# A minibinder on the strand edge and helices of ParE

The binder covered a surface made of an exposed β-strand and the neighboring helices of a putative plasmid stabilization protein, ParE, from Rhodospirillales. The strand offered backbone hydrogen bonds, while the helices presented nonpolar side chains among charged and polar ones.

Target sequence: MGRRVFLSPAAVRDLQYIRDWYTQAGAGPRAKATVTRILRGIRDLARTPFLWPLRGGSDGTRQAVVAGHVILYRVSGDQAAPAGDVEVVRIRGPGQDHPEVPRPERGHE

Starting binder, 70 residues: KKKKKRLYIFFDDDSLDIDEKEFKKAVKEVKKAAKNGKISEKEASLLIFLYGLMLSGDIPLVVIFKEEEQ

Backbone model:
């Protein structure tokens, strides 16, 4: 019995991009595994929604790392209330975390 | 249409187990919705992928389209 966790439309599009990226590389089973791990980590945010730090200068957005992906999320309502929902705003891929060392330049599927 | 339906994914505390029969039914309904223009082809592809995760018992999801007033 915890907070409800949902993905915003932007985060849903990010998830589609991640799935497509792995599928395009011919790693369909890896896409399933990666998406599943991301979703499990997002679900777990309901248990510890304040564990991850606020982004600097941010609008209440927090940044978590799950399965090598950066999850940007907000907790609606006040910290004191157990009823605040967790909204995932964005999901950033591994290549987005280290632009100096892109994960290989894969121009093939 | 001045309202836009958006795909939302929610986690439900209740486990949503589906068997192969329910999975095939869900896929059929998703394809019909895409054919009727209620969802995009990319949204349909994602939904089918997610139903596959539910079939394997990996995650209890609820997938909802919500109208957003802009």
């Amino acid at each position: 019995m915890g907070r409800r966790v949902f993905l915003s439309p932007a985060a849903v599009r990010d998830l589609q991009y991640i799935r497509d990226w792995y599928t395009q590389a011919g790693a369909g089973p890896r896409a399933k595994a990666t998406v599943t791990r991301i979703l499990r980590g997002i679900r777990d945010l309901a248990r510890t929604p304040f564990l991850w730090p606020l982004r600097g200068g941010s609008d209440g957005t927090r940044q978590a790392v799950v399965a090598g992906h950066v999850i940007l999320y907000r907790v609606s309502g006040d910290q004191a209330a157990p009823a605040g929902d967790v909204e995932v705003v964005r999901i950033r891929g591994p290549g987005q975390d280290h632009p100096e060392v892109p994960r290989p330049e894969r121009g093939h599927e | 249409k001045k309202k836009k339906k958006r795909l939302y994914i929610f986690f439900d505390d209740d486990s949503l187990d589906i068997d192969e029969k329910e999975f095939k039914k869900a896929v059929k309904e998703v394809k019909k919705a895409a054919k009727n223009g209620k969802i995009s082809e990319k949204e349909a592809s994602l939904l089918i992928f997610l139903y596959g995760l539910m079939l394997s018992g990996d995650i209890p999801l609820v997938v909802i389209f919500k109208e957003e007033e802009q």

The binder's first strand paired with target V5 and L7, and its second helix and the following loop lay against the target's helices. Each mutant was compared with the baseline, the best design up to that point. All structures and effects described here were computed, and none was confirmed by experiment.

## K42→R and F49→L

In the binder's second helix, K42 formed a salt bridge with target D20, and F49 rested against target R19, K32 and V35. Mutating them to arginine and leucine was predicted to diminish binding. The mutant could not be placed reliably on the target. Leucine may have covered less surface than the ring, but the two effects could not be separated.

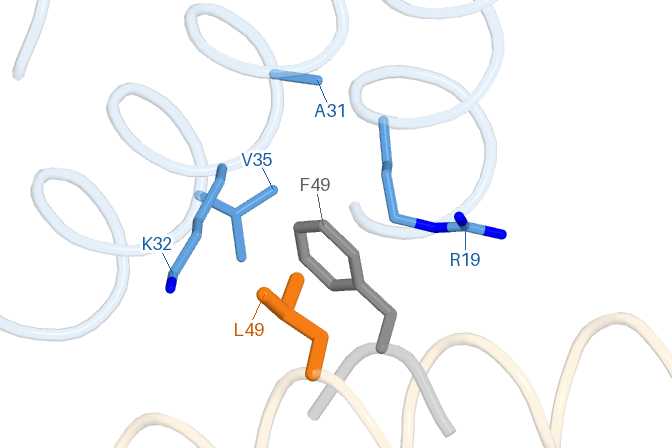
F49→L beside target R19, A31, K32 and V35, with the old side chain gray, the new one orange and target residues blue. Each close-up shows one of several predicted models, with close polar atoms joined by dashes; some don't hold up in repeat predictions, and the text doesn't count them.

## S45→Y and E68→D

Binder S45, in the second helix, hydrogen-bonded to target R19, while E68, in the tail, only grazed target P9. With tyrosine and aspartate in their places, the modelled interaction got weaker, and its geometry was uncertain. Crowding by the bulky tyrosine was a plausible cause, though unproven.

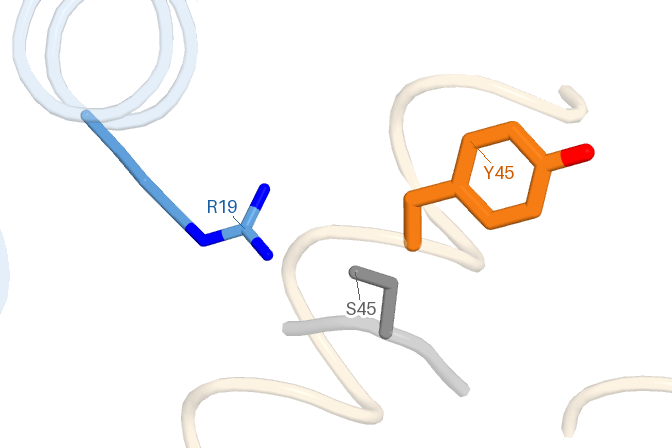
S45→Y beside target R19.

## F10→N

Binder F10, in the first strand, lay against target R4 and F6. Replacing it with asparagine left predicted binding about the same. The small polar side chain made no lasting contact, suggesting that the ring's packing was dispensable in this design.

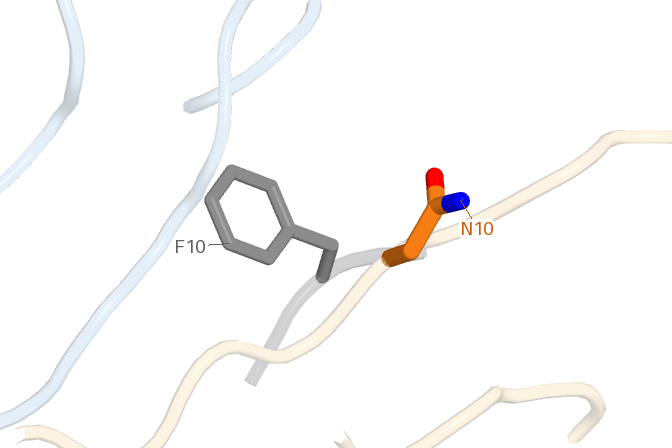
F10→N, with the old binder overlaid on the new pose and no target residue near enough to show.

## R6→E and S56→E

Binder R6, in the first strand, touched target P9, and S56, in the second helix, brushed target K32. Changing both to glutamate was computed to be favorable, and this mutant became the baseline.

E6 stayed against P9 and formed a salt bridge with target R13, while E56 formed one with K32. Elsewhere, binder Y8 reached target S8, and binder D58 lost a backbone hydrogen bond to target R40. Placing acids beside basic residues probably helped, although neither mutation was tested alone.

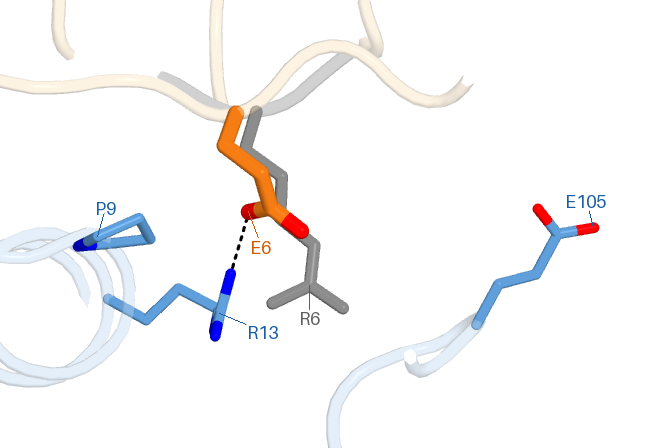
R6→E near target P9, R13 and E105, with the old binder overlaid on the new pose.

## E69→K

Binder E69, in the tail, had no persistent contact with the target. Reversing its charge was computed to be roughly neutral. The lysine found no partner either, so the charge probably lay too far out to matter.

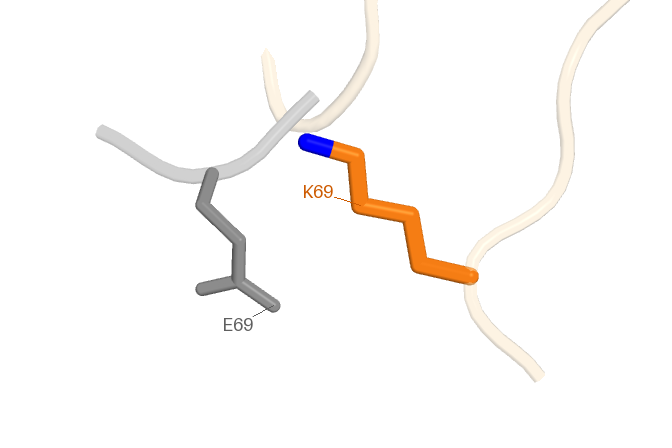
E69→K, with the old binder overlaid on the new pose and no target residue within drawing range.

## I9→Y and F10→Y

Binder I9 hydrogen-bonded backbone to backbone with target L7 and packed against target L7 and V12, while binder F10 touched target R4 and F6. Tyrosine at both positions was predicted to diminish binding, and no dependable arrangement of the complex emerged. Since position 10 had tolerated asparagine, suspicion fell on a ring too large for position 9, though the double mutant could not establish this.

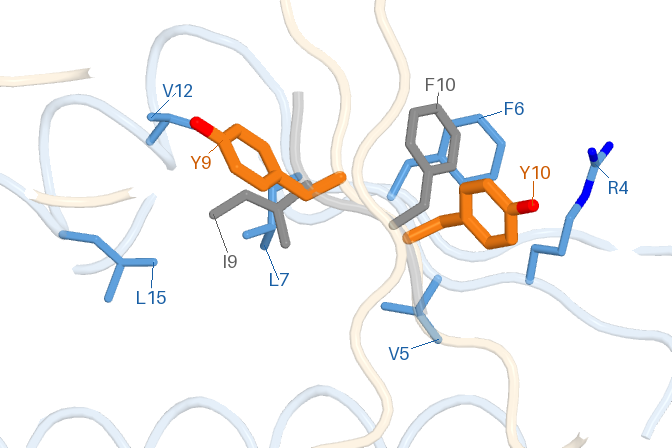
I9→Y and F10→Y among target R4, V5, F6, L7, V12 and L15.

## L46→F and D58→L

Binder L46, in the second helix, leaned on target Q16, and D58, in the following loop, by then only skimmed target T36 and R40. Phenylalanine and leucine at these sites were predicted to boost binding, and both were carried forward.

F46 spread across target L15, Q16 and R19. L58 packed against target K32 and restored the backbone hydrogen bond to R40. Binder L61 also reached target L39, while binder K42 lost a backbone hydrogen bond to Q16. The pair probably buried more nonpolar surface, including the carbon stems of the target's long polar side chains.

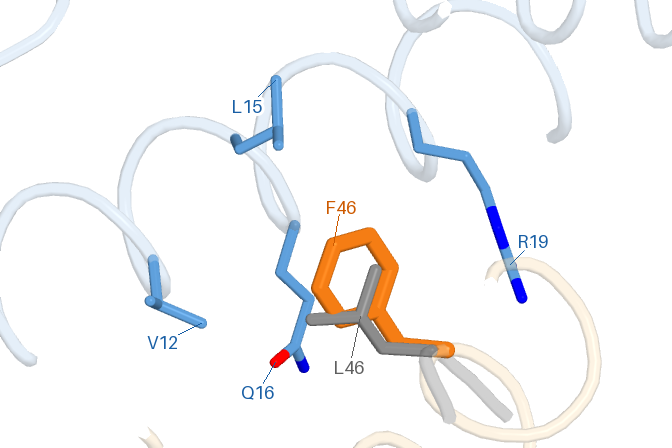
L46→F beside target V12, L15, Q16 and R19.

## F10→I

Binder F10 lay against target F6 in this baseline. Isoleucine in its place was computed to be unfavorable. It still touched F6, so the contacts offered no explanation, and the earlier tolerance of asparagine argued against a strict need for a ring.

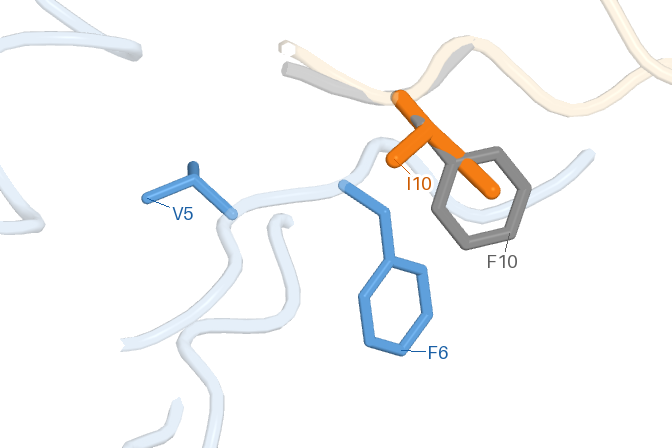
F10→I beside target V5 and F6.

## L7→I and K38→Q

Binder L7, in the first strand, touched target V12, whereas K38 sat in a loop without a regular partner. With isoleucine and glutamine there, the modelled interaction got stronger, making this the baseline.

I7 still touched V12, and Q38 remained free. Some contacts actually disappeared: the salt bridge from binder E6 to target R13, and the packing of binder I9 on target L7 and binder L58 on target K32. The contacts therefore did not explain the gain, although β-branched isoleucine generally suits a strand.

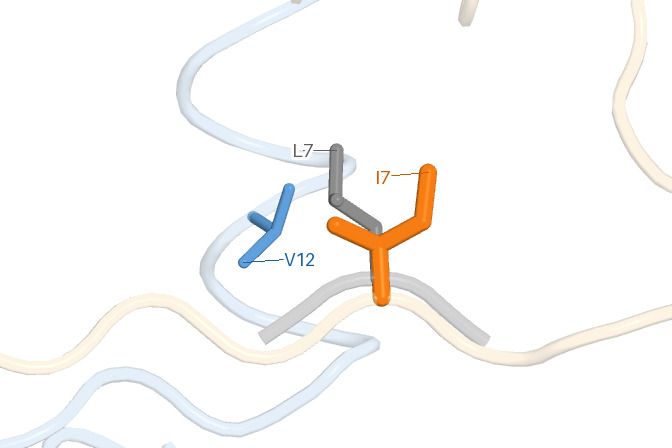
L7→I beside target V12.

## A33→V

Binder A33, in the first helix, made no sustained contact with the target. Valine there was predicted to boost binding and joined the baseline. It did not engage the target either, so any benefit was presumably indirect, perhaps through the binder's own packing.

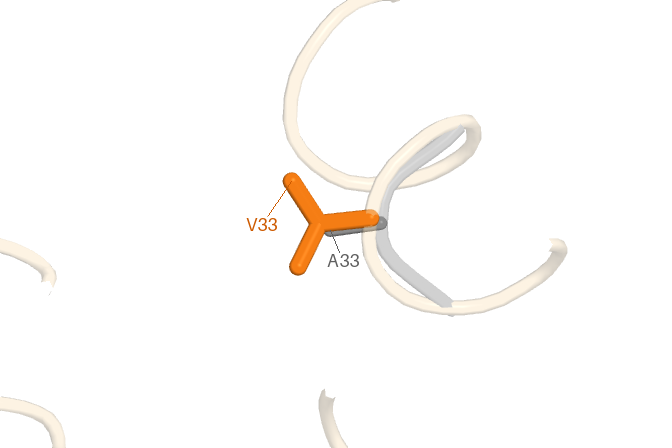
A33→V, with no target residue near enough to show.

## I7→M and F11→L

Binder I7 touched target V12. Binder F11, in the same strand, shared a backbone hydrogen bond with target V5 and nestled among target V5, L7, L39, I42 and R43. Methionine at 7 with leucine at 11 was computed to be strongly unfavorable.

M7 still met V12. L11 kept the hydrogen bond and the helical contacts but no longer packed against V5 or L7. New contacts from binder F10 to target R4 and binder L58 to target K32 did not compensate. Leucine probably underfilled the pocket between strand and helix, though methionine may have shared the blame.

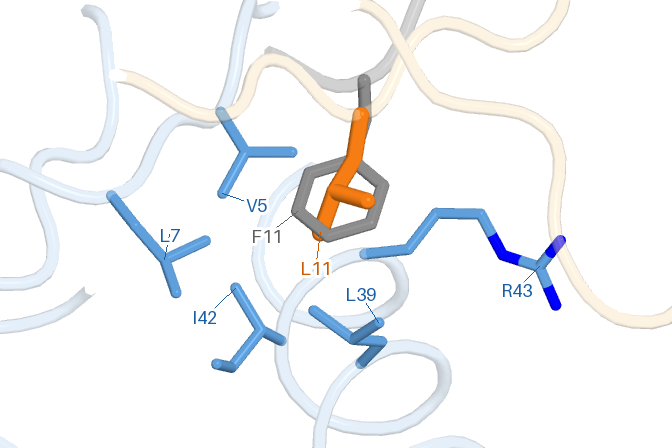
F11→L among target V5, L7, L39, I42 and R43.

## F10→I and E22→Q

Binder F10 rested on target F6, while E22, in the first helix, had no stable contact. Mutating them to isoleucine and glutamine left the modelled interaction essentially unchanged, and the baseline stood. I10 touched target R4 and F6, and Q22 stayed unengaged. Isoleucine's earlier penalty was not evident in this context.

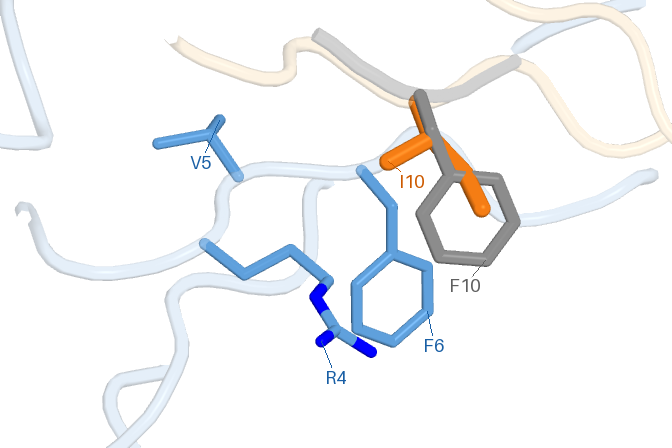
F10→I beside target R4, V5 and F6.

## I7→V and I9→G

Both binder isoleucines packed against target V12, and I9 also paired with the backbone of target L7. Trimming them to valine and glycine was predicted to diminish binding sharply.

V7 still touched V12, but G9 retained only the backbone bond. Binder S45 lost its hydrogen bond to target R19, and binder I59 left target R40 and R43. Binder F10 reached target R4 and binder D13 formed a salt bridge with R43, without offsetting the losses. Glycine probably left a cavity and loosened the strand, although valine's share was unknown.

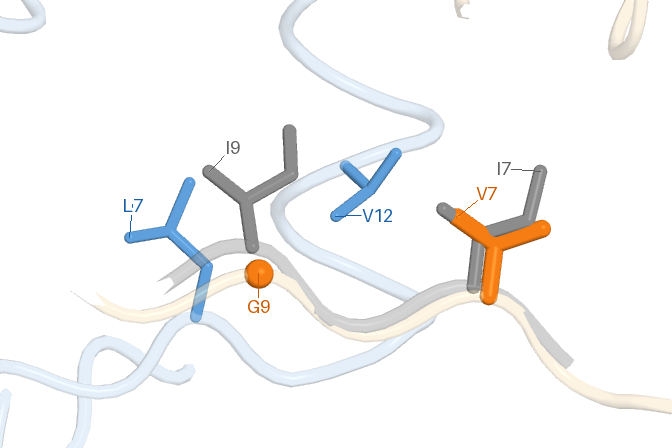
I9→G and I7→V beside target L7 and V12.

## S45→D

Binder S45 hydrogen-bonded to target R19. Aspartate there had little effect on predicted binding and was not kept. It made a salt bridge and a backbone hydrogen bond with R19, but the cost of stripping water from the charges may have cancelled the gain.

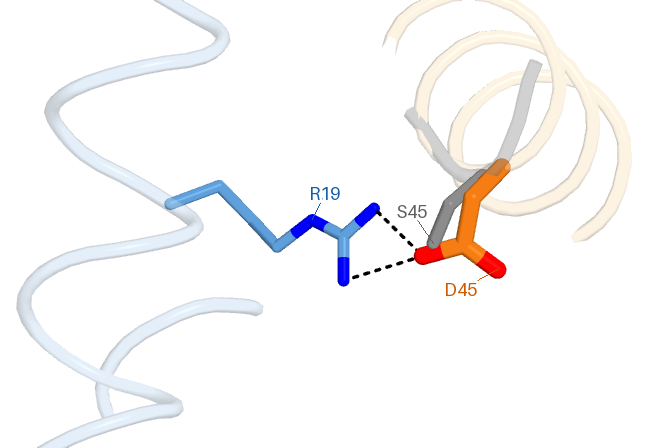
S45→D beside target R19.

## E43→D and F46→L

In the second helix, binder E43 lightly touched target R13 and Q16, and F46 covered target V12, L15, Q16 and R19. With aspartate and leucine in their places, the modelled interaction got weaker.

D43 grazed only Q16, and L46 lost R19, although binder K42 gained packing on Q16 and a salt bridge with target D20. Together with the earlier gain involving L46→F, this suggested that the ring's reach mattered, but both comparisons included another mutation.

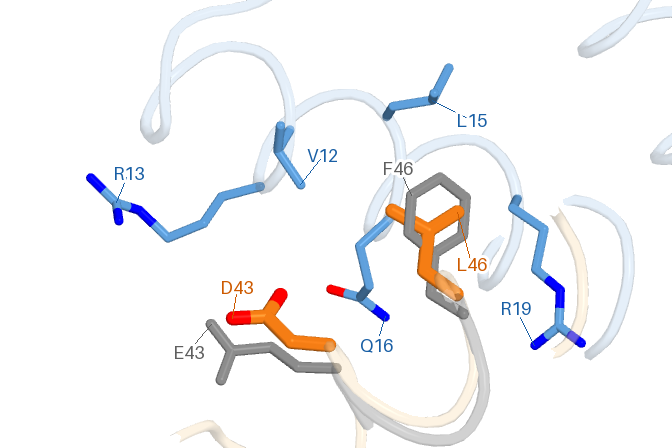
F46→L and E43→D beside target V12, R13, L15, Q16 and R19.

## D14→N and I48→V

Neither binder D14, in a loop, nor I48, in the second helix, held on to the target. Asparagine and valine there were computed to be about neutral and were not adopted. Neither gained a contact, as might be expected of conservative changes outside the interface.

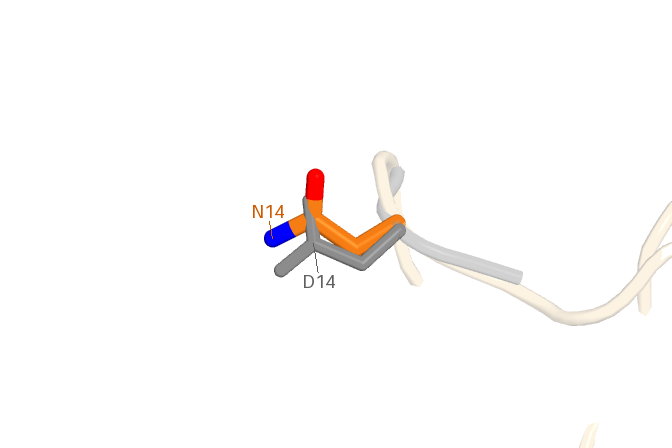
D14→N, with no target residue within drawing range.

## L16→K

Binder L16, in a loop, lacked a consistent target partner. Lysine there left predicted binding much as it was, and the baseline stayed. K16 also remained unengaged, and a new contact between binder D12 and target R4 brought no evident benefit.

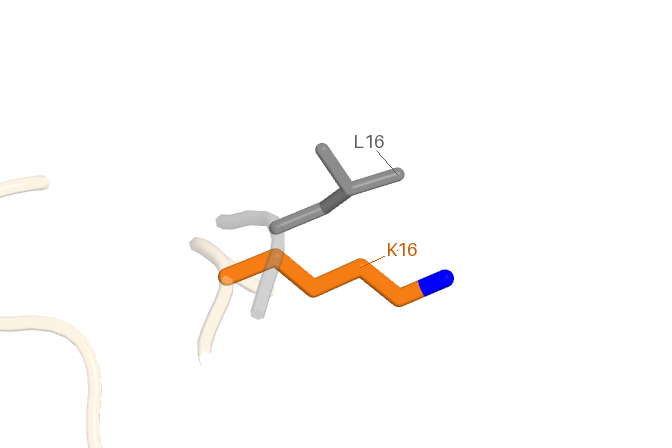
L16→K, with no target residue near enough to show.

## F10→I and S45→D

Binder F10 touched target F6, and S45 hydrogen-bonded to target R19. Combining isoleucine and aspartate made no clear difference to the modelled interaction, so neither was kept. I10 stayed on F6, but D45 only brushed R19, suggesting that its earlier salt bridge was not dependable.

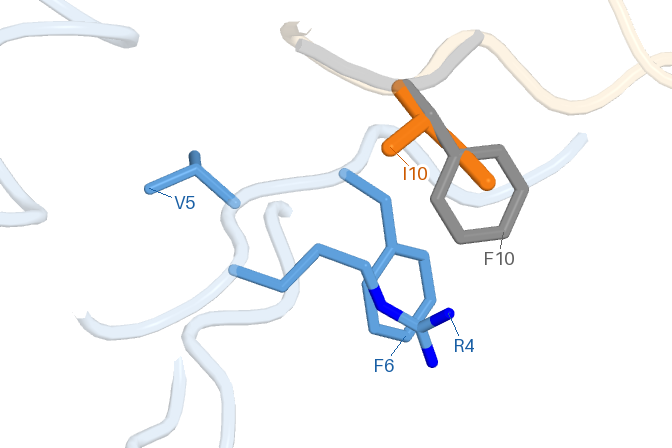
F10→I beside target R4, V5 and F6.

## The resulting design

The best design overall was the baseline established by A33→V, which also carried R6→E, L7→I, K38→Q, L46→F, S56→E and D58→L. It was predicted to bind far more strongly than the starting design, with a confidently modelled interface.

Final binder: KKKKKEIYIFFDDDSLDIDEKEFKKAVKEVKKVAKNGQISEKEASFLIFLYGLMLEGLIPLVVIFKEEEQ

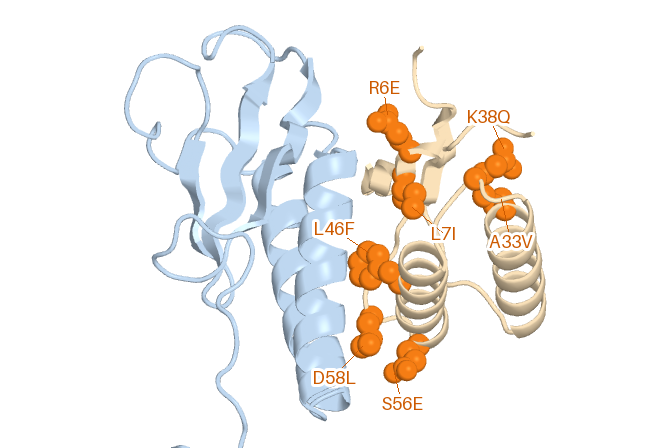
The final complex, with the target pale blue, the binder pale orange and the mutated side chains as orange spheres.

## What the target favored

The predictions favored a binder strand paired with target V5 and L7 and anchored by nonpolar side chains: isoleucines at binder positions 7 and 9 against target V12, and phenylalanine at 11 among target V5, L7, L39, I42 and R43. On the binder's second helix, they favored aromatic rings at 46 and 49, spanning target V12, L15, Q16, R19, K32 and V35. Nonpolar L58 and I59 in the binder's loop completed the cover near target L39, R40 and R43.

At the rim, the predictions favored a small polar residue at binder position 45 for target R19 and accommodated an acid at 56 for target K32, although an added salt bridge did not guarantee a gain. Binder position 10 was more permissive, but no replacement improved on phenylalanine. The changes to avoid, all inferred from double mutants, were smaller side chains at binder positions 9, 11, 46 and 49 and bulky tyrosines at 9 and 45.